Researcher: The surface this nanobody covers spans helices and a neighbouring strand of an N4 Gp49/Sf6 Gp66 family protein from Paraburkholderia acidiphila.

Target: MTITEKRMEGANLEPQPYVSLADVQREIRSVHYFTAYDGVRGSTPPGLRSYVPRQALKAVTFCVLELRNGFIVTGESVCARDDAFDDEKGRAHALERAMEKLTGYVIYAWKSAQS

Starting binder: QVQLVESGGGLVQAGGSLRLSCAVSGRTSGVLAMGWFRQAPGKEREFVATIRWGDGSTLYADSVKGRFTISRDTAKNMVFLQMNSLKIEDTALYYCAVMFSINPDELTDPSKVNYWGQGTQVTVSS

This is the structural model for those sequences.
Amino acid sequence: MTITEKRMEGANLEPQPYVSLADVQREIRSVHYFTAYDGVRGSTPPGLRSYVPRQALKAVTFCVLELRNGFIVTGESVCARDDAFDDEKGRAHALERAMEKLTGYVIYAWKSAQS
Amino acid sequence: QVQLVESGGGLVQAGGSLRLSCAVSGRTSGVLAMGWFRQAPGKEREFVATIRWGDGSTLYADSVKGRFTISRDTAKNMVFLQMNSLKIEDTALYYCAVMFSINPDELTDPSKVNYWGQGTQVTVSS
Repeated sequence: MTITEKRMEGANLEPQPYVSLADVQREIRSVHYFTAYDGVRGSTPPGLRSYVPRQALKAVTFCVLELRNGFIVTGESVCARDDAFDDEKGRAHALERAMEKLTGYVIYAWKSAQS
Repeated sequence: QVQLVESGGGLVQAGGSLRLSCAVSGRTSGVLAMGWFRQAPGKEREFVATIRWGDGSTLYADSVKGRFTISRDTAKNMVFLQMNSLKIEDTALYYCAVMFSINPDELTDPSKVNYWGQGTQVTVSS
């Protein structure tokens, strides 16, 4: 996402740069992915060690963005069904959702700083 | 749904230079890093260089440090690889790559690449 810089006629002011995709990404300290399957498996009590979560839970993917200021932004996706299940696709959609949220936060912060 | 188009490969004498280009298009909001990997005949695809899209920080394979430079143009959605002091050992098919991560161990591992280009051939002759 690139925001156009415009010269303001008659006002002799340079327009403030808008938030770019690179600006949003600079806020990220780290990126983490896991599925609902991973979460259930990791929280399974030792007495239920033989229990294996349902494979269908792999269709739910989470993305966690840790920001440089310590804030956490998450995104998730649910893959429609079996023949479309793909770890890579799930991660891509979850990341997209997290990035949409982060972009909104960064734009709001940018706008607030101008007032 | 990211598409990658490489260009700039070719035949060059040892000691020469080439500049590879890669344009990225499609759903690019999740492109957190881009890079170059290469594959010589009979060998596995190996890491060459990556650049983080947000802050421009870079990682290089030891074999190319000081000779190759990766750079990006965020306005044009392009990444470049300037290859100087080319050696016969640099002969390979060079692939542009997109990663949905900024974590260092995921930027140097071919199994973690999310999208690959078609590759552009670099051939270094004596």

Modeller: All structures and binding effects here are computed, not observed. Numbering is sequential along each chain, not by an antibody scheme. The binder's CDR1 lies against the helices, CDR2 meets target Gln25, Arg26 and Arg68, and CDR3 reaches the strand around target Val31 and Tyr33.

Researcher: Would Gly30Leu, in CDR1, make binding worse or better?

Modeller: Far better, by prediction. Glycine only grazes target Leu95, whereas leucine packs against Ala92, Leu95 and Glu96, probably covering nonpolar helix surface that glycine leaves bare. Binder Leu32 and Phe100 also gain packing. The substitution is carried forward.

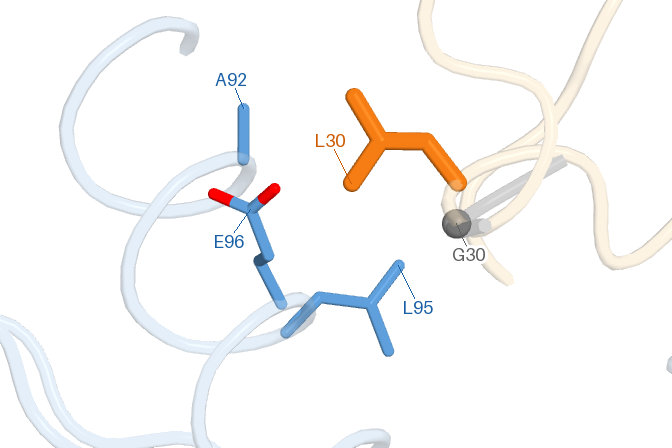
Gly30Leu beside target Ala92, Leu95 and Glu96, with the old residue gray, the new orange and the target blue. Dashes in these pictures mark polar contacts in a single prediction; only those that persist from model to model count as bonds in the text.

Researcher: Is Leu32Ser, also in CDR1, tighter or looser than the best design so far?

Modeller: Much looser in the prediction. Leucine rests against target Gln25, Val31 and Leu95; with serine, no reliable pose emerges. A small polar group presumably cannot replace that hydrophobic packing. Leu32 stays.

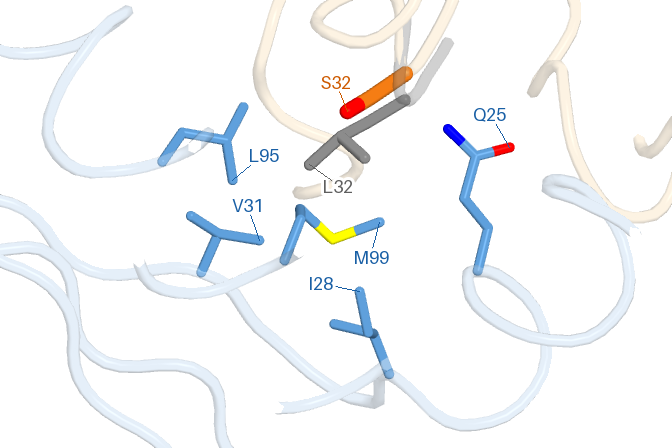
Leu32Ser with target Gln25, Val31 and Leu95.

Researcher: If built, would Phe100Leu in CDR3 beat the best design so far?

Modeller: Probably not; they are predicted to be even. Leucine keeps the backbone hydrogen bond to target Tyr33 and the packing on Ala92 and Leu95. It loses the ring's packing against Tyr33 and Arg91, which seems dispensable. Phe100 stays.

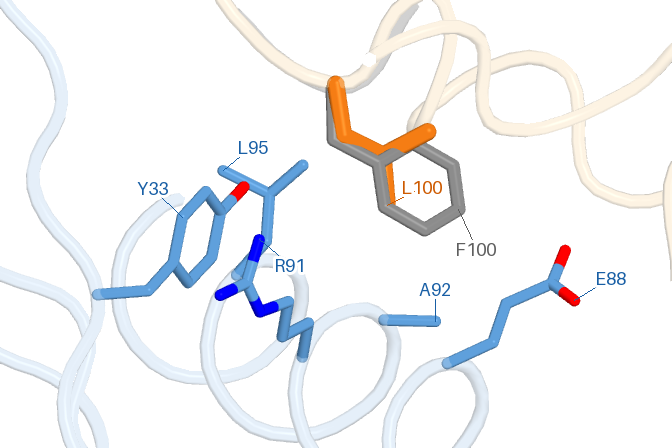
Phe100Leu with target Tyr33, Arg91, Ala92 and Leu95.

Researcher: After Leu30Arg, how well does it bind?

Modeller: Less well, the model suggests. Arginine touches the same target Ala92, Leu95 and Glu96, but binder Leu32 and Phe100 lose their added packing. This patch probably prefers a compact hydrophobe to a flexible, charged chain. Leu30 stays.

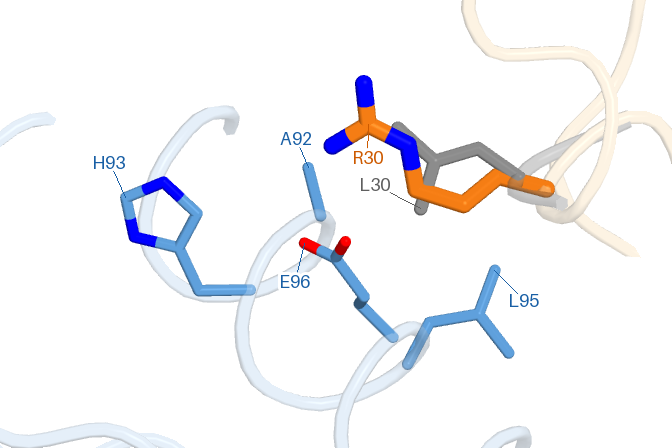
Leu30Arg with target Ala92, Leu95 and Glu96.

Researcher: Does Leu32Tyr make it stickier?

Modeller: No, it is predicted to be far less sticky. Leucine's seat among target Gln25, Val31 and Leu95 gives way to no dependable pose. Tyrosine's bulk or hydroxyl may suit the space poorly, so leucine remains.

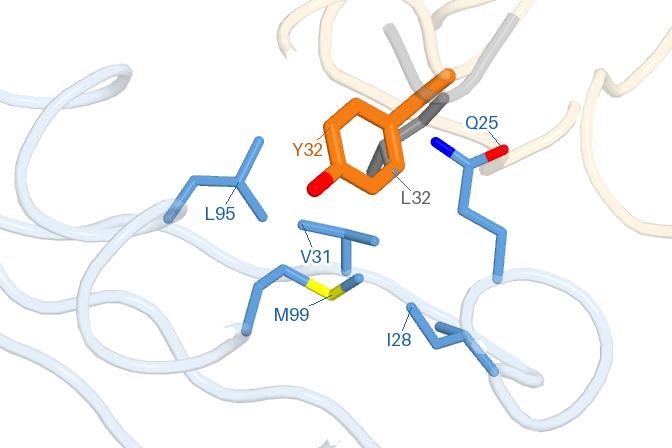
Leu32Tyr with target Gln25, Val31 and Leu95.

Researcher: Would Glu106Leu, in CDR3, hurt or help?

Modeller: Neither, by prediction. Glutamate only brushes target Val31, and leucine finds no lasting partner. Binder Arg27 gains a hydrogen bond to target His93, while binder Asn103 loses its own to Val31. Glu106 stays.

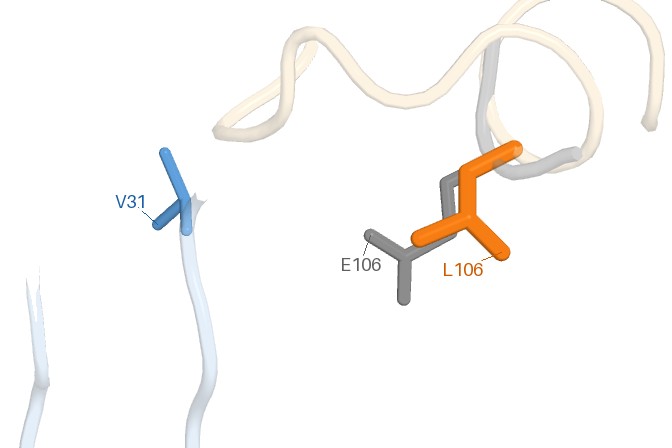
Glu106Leu near target Val31.

Researcher: Is Ser29Val/Ile102Val, spanning CDR1 and CDR3, tighter or looser?

Modeller: Predicted to be much looser, in a different pose. Binder Ser29 lightly touches target Leu21, Gln25, Glu96 and Met99, while Val29 holds none. Binder Ile102 packs along target Ile28, Arg29 and Ser30; Val102 instead packs on Arg29 and pairs backbones with it. This step cannot apportion blame, and neither substitution is kept.

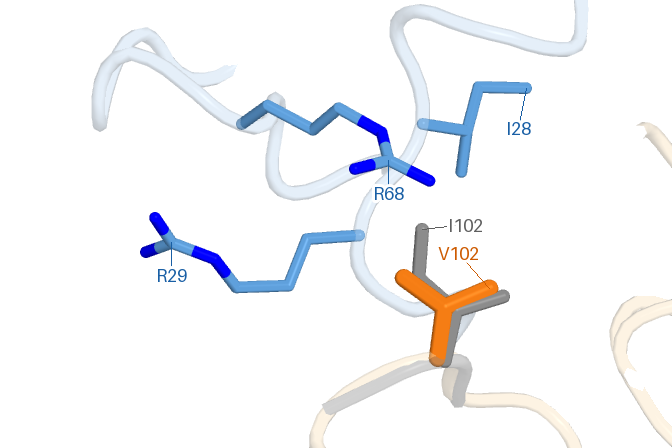
Ile102Val near target Ile28, Arg29 and Arg68, with the old binder laid onto the new pose.

Researcher: Would Ile102Val alone beat the best design so far?

Modeller: Most likely yes, according to the prediction. Valine keeps only the packing on target Ser30, and binder Gly54 loses its hydrogen bond to target Gln25, so the contacts don't explain the gain. The previous loss now points to Ser29Val or the pairing. Val102 is carried forward.

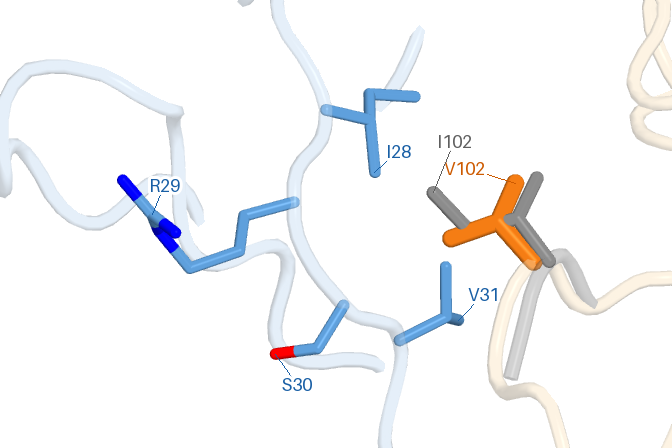
Ile102Val with target Ile28, Arg29 and Ser30.

Researcher: How well does it bind after Arg27Thr, in CDR1?

Modeller: Far less well, in the model. Arginine forms a salt bridge with target Glu96; threonine is short, uncharged and holds nothing. The pose shifts, and although CDR3 gains backbone bonds to the strand, binder Leu30 slips off target Ala92 and Glu96. The bridge probably anchors CDR1, and Arg27 stays.

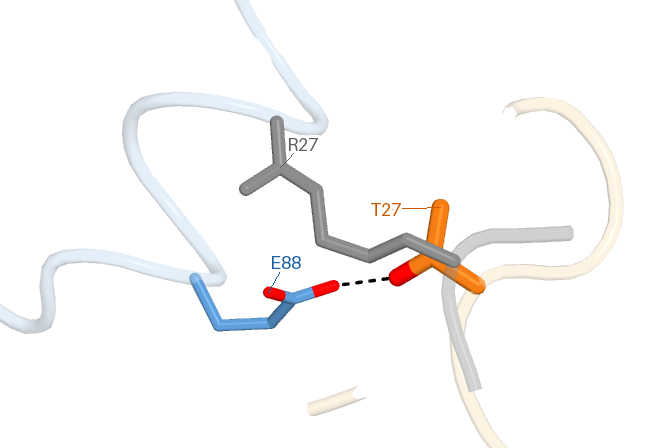
Arg27Thr with target Glu88, the old binder laid onto the new pose.

Researcher: Does Asn103Leu, in CDR3, make it stickier?

Modeller: No, less sticky by prediction. Both residues pack on target Ser30, but only asparagine hydrogen-bonds to the backbone of Val31. An exposed strand backbone plausibly favors a polar partner. Asn103 stays.

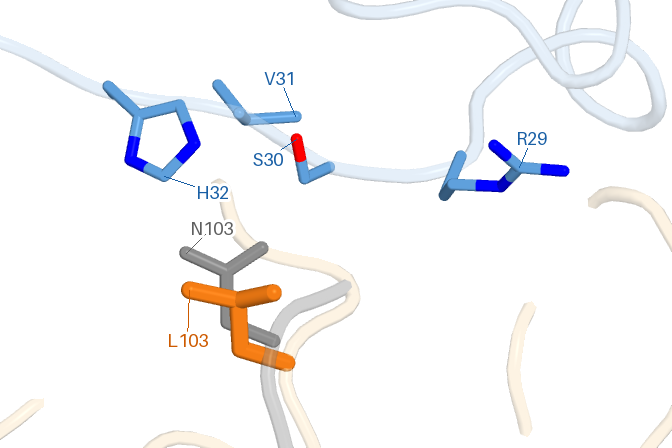
Asn103Leu with target Ser30 and Val31.

Researcher: Would Ser29Asn make binding worse or better?

Modeller: Neither, the prediction says. Asparagine trades serine's glancing contacts for packing on target Leu21, while binder Phe100 loses packing on target Tyr33. The position seems to tolerate another small polar residue. Ser29 stays.

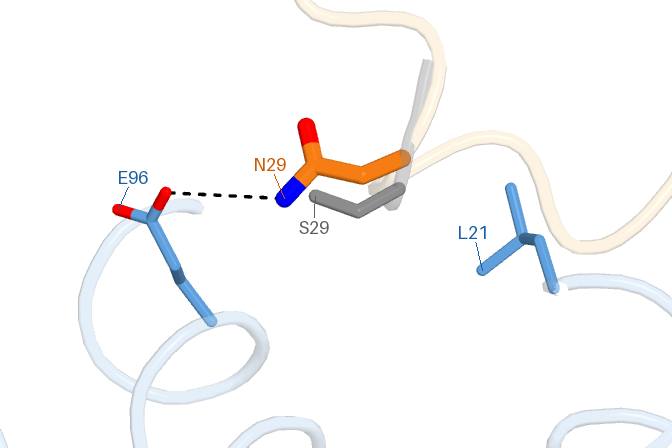
Ser29Asn with target Leu21 and Glu96.

Researcher: Is Trp53Leu/Phe100Tyr, in CDR2 and CDR3, tighter or looser?

Modeller: Tighter, as modelled. Tryptophan packs on target Gln25, whereas leucine just skims Ala22 and Gln25, and binder Gly54 regains its bond to Gln25. Tyr100 keeps the backbone bond to target Tyr33 and packing on Leu95, but not packing on Tyr33 or Ala92. The restored bond may help, though neither substitution can be credited alone. Both are carried forward.

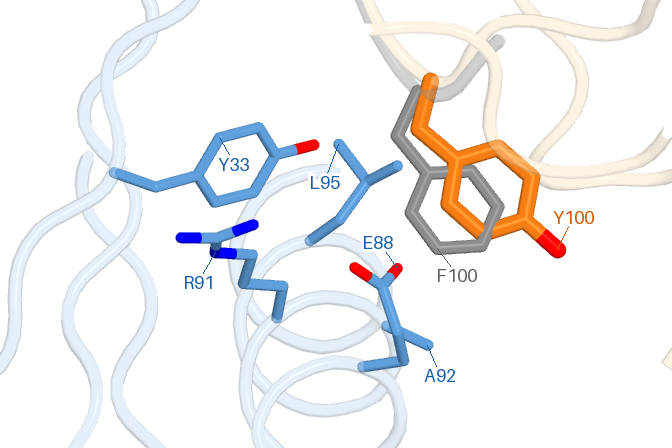
Phe100Tyr with target Tyr33, Ala92 and Leu95.

Researcher: Would Arg27Ile/Leu32Phe beat the best design so far?

Modeller: Probably not; it is predicted to fall far short. Phenylalanine keeps leucine's contacts with target Gln25 and Leu95 and adds Ile28, Val31 and Met99, but isoleucine forfeits the Glu96 salt bridge. That echoes Arg27Thr, although the ring may also contribute to the loss. Neither is kept.

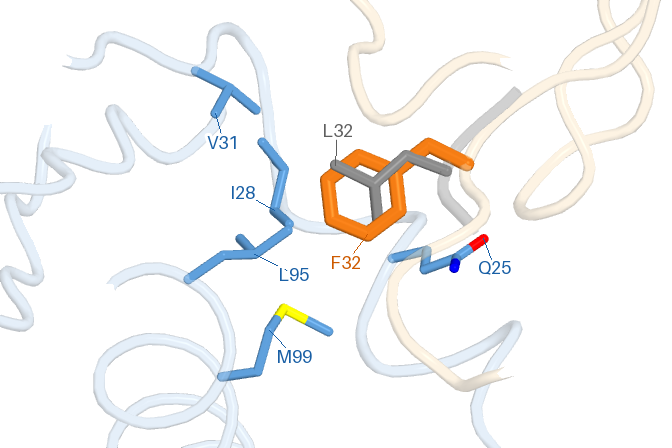
Leu32Phe with target Gln25, Ile28, Val31, Leu95 and Met99.

Researcher: After Lys112Arg, in CDR3, how well does it bind?

Modeller: About as well as before, by prediction. Neither positive side chain holds onto the target. Binder Tyr100 gains packing on target Ala92, and binder Asn114 loses its hydrogen bond to target Glu88. Lys112 stays.

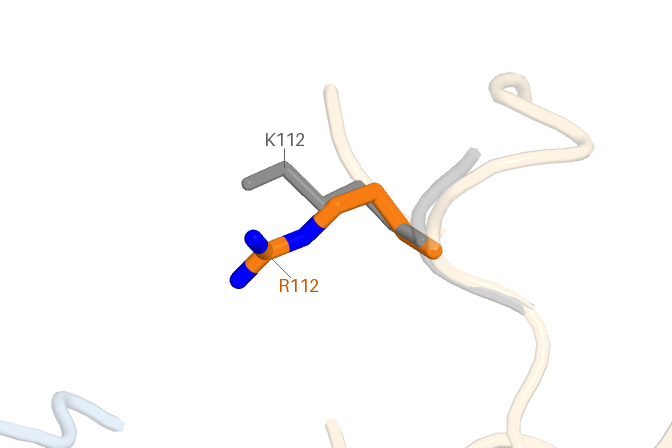
Lys112Arg, with no target residue close enough to draw.

Researcher: Does Gly54Ser, in CDR2, make it stickier?

Modeller: No, the modelled binding is far weaker. Glycine's backbone hydrogen-bonds to target Gln25 and Arg26; serine merely packs on Gln25. The loop may need glycine's close approach, or backbone angles that other residues disfavor. Gly54 stays.

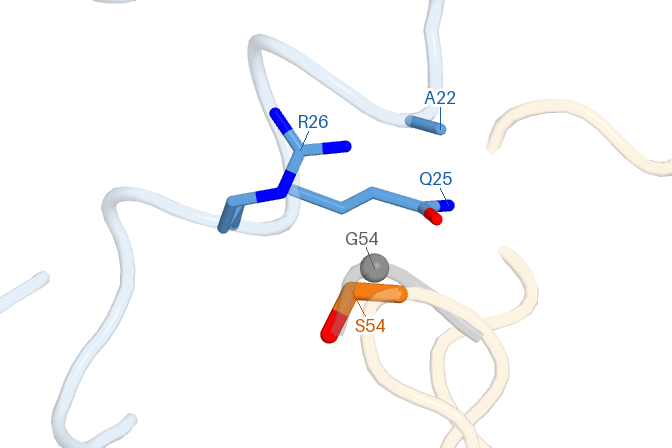
Gly54Ser with target Ala22, Gln25 and Arg26.

Researcher: Would Pro104Gly, in CDR3, hurt or help?

Modeller: Neither, in the prediction. Both residues lack stable target contacts, and any added loop flexibility appears to matter little. Pro104 stays.

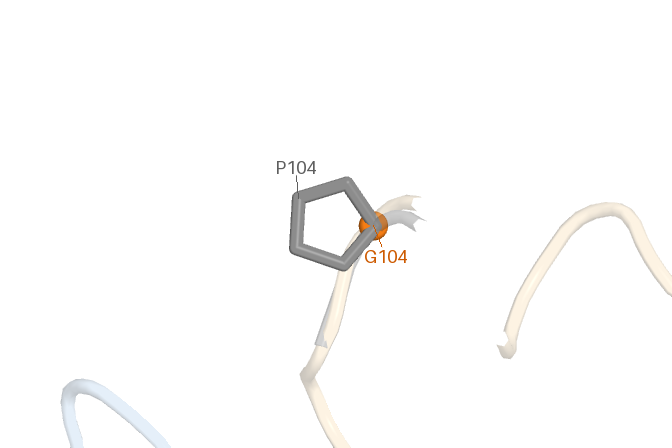
Pro104Gly, with no target residue close enough to draw.

Researcher: Which design comes out best?

Modeller: The one carrying Gly30Leu/Trp53Leu/Phe100Tyr/Ile102Val, predicted to bind far better than the start, with a well-defined interface.

Final binder: QVQLVESGGGLVQAGGSLRLSCAVSGRTSLVLAMGWFRQAPGKEREFVATIRLGDGSTLYADSVKGRFTISRDTAKNMVFLQMNSLKIEDTALYYCAVMYSVNPDELTDPSKVNYWGQGTQVTVSS

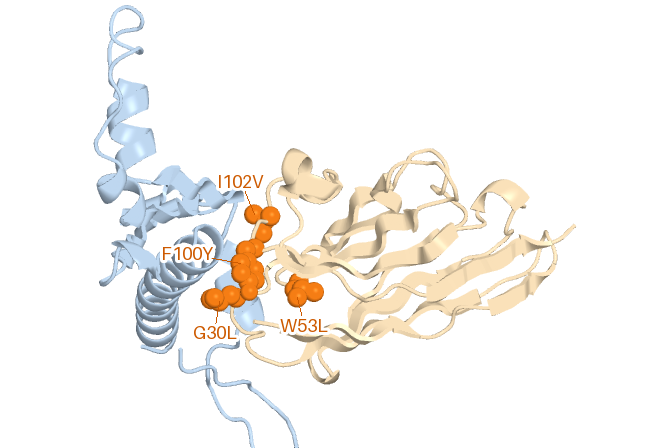
The final complex, target pale blue and binder pale orange, with side chains that differ from the start as orange spheres.

Researcher: What does this target want from a binder?

Modeller: The predictions favor leucines at binder positions 30 and 32, covering the patch around target Leu95, with Arg27 pairing with target Glu96. They favor Gly54, whose backbone meets target Gln25 and Arg26, beside Asp55, which bridges to target Arg68 but is never varied. Along the strand, they prefer valine to isoleucine at binder position 102 and polar Asn103 to leucine. Position 100 bonds to target Tyr33 through its backbone and accepts leucine or an aromatic ring; its tyrosine improves the prediction in company with Leu53.

They argue against losing Arg27, arginine at 30, serine or tyrosine at 32, serine at 54 and possibly valine at 29. The substitutions at 104, 106 and 112, which have little or no target contact, offer no predicted gain.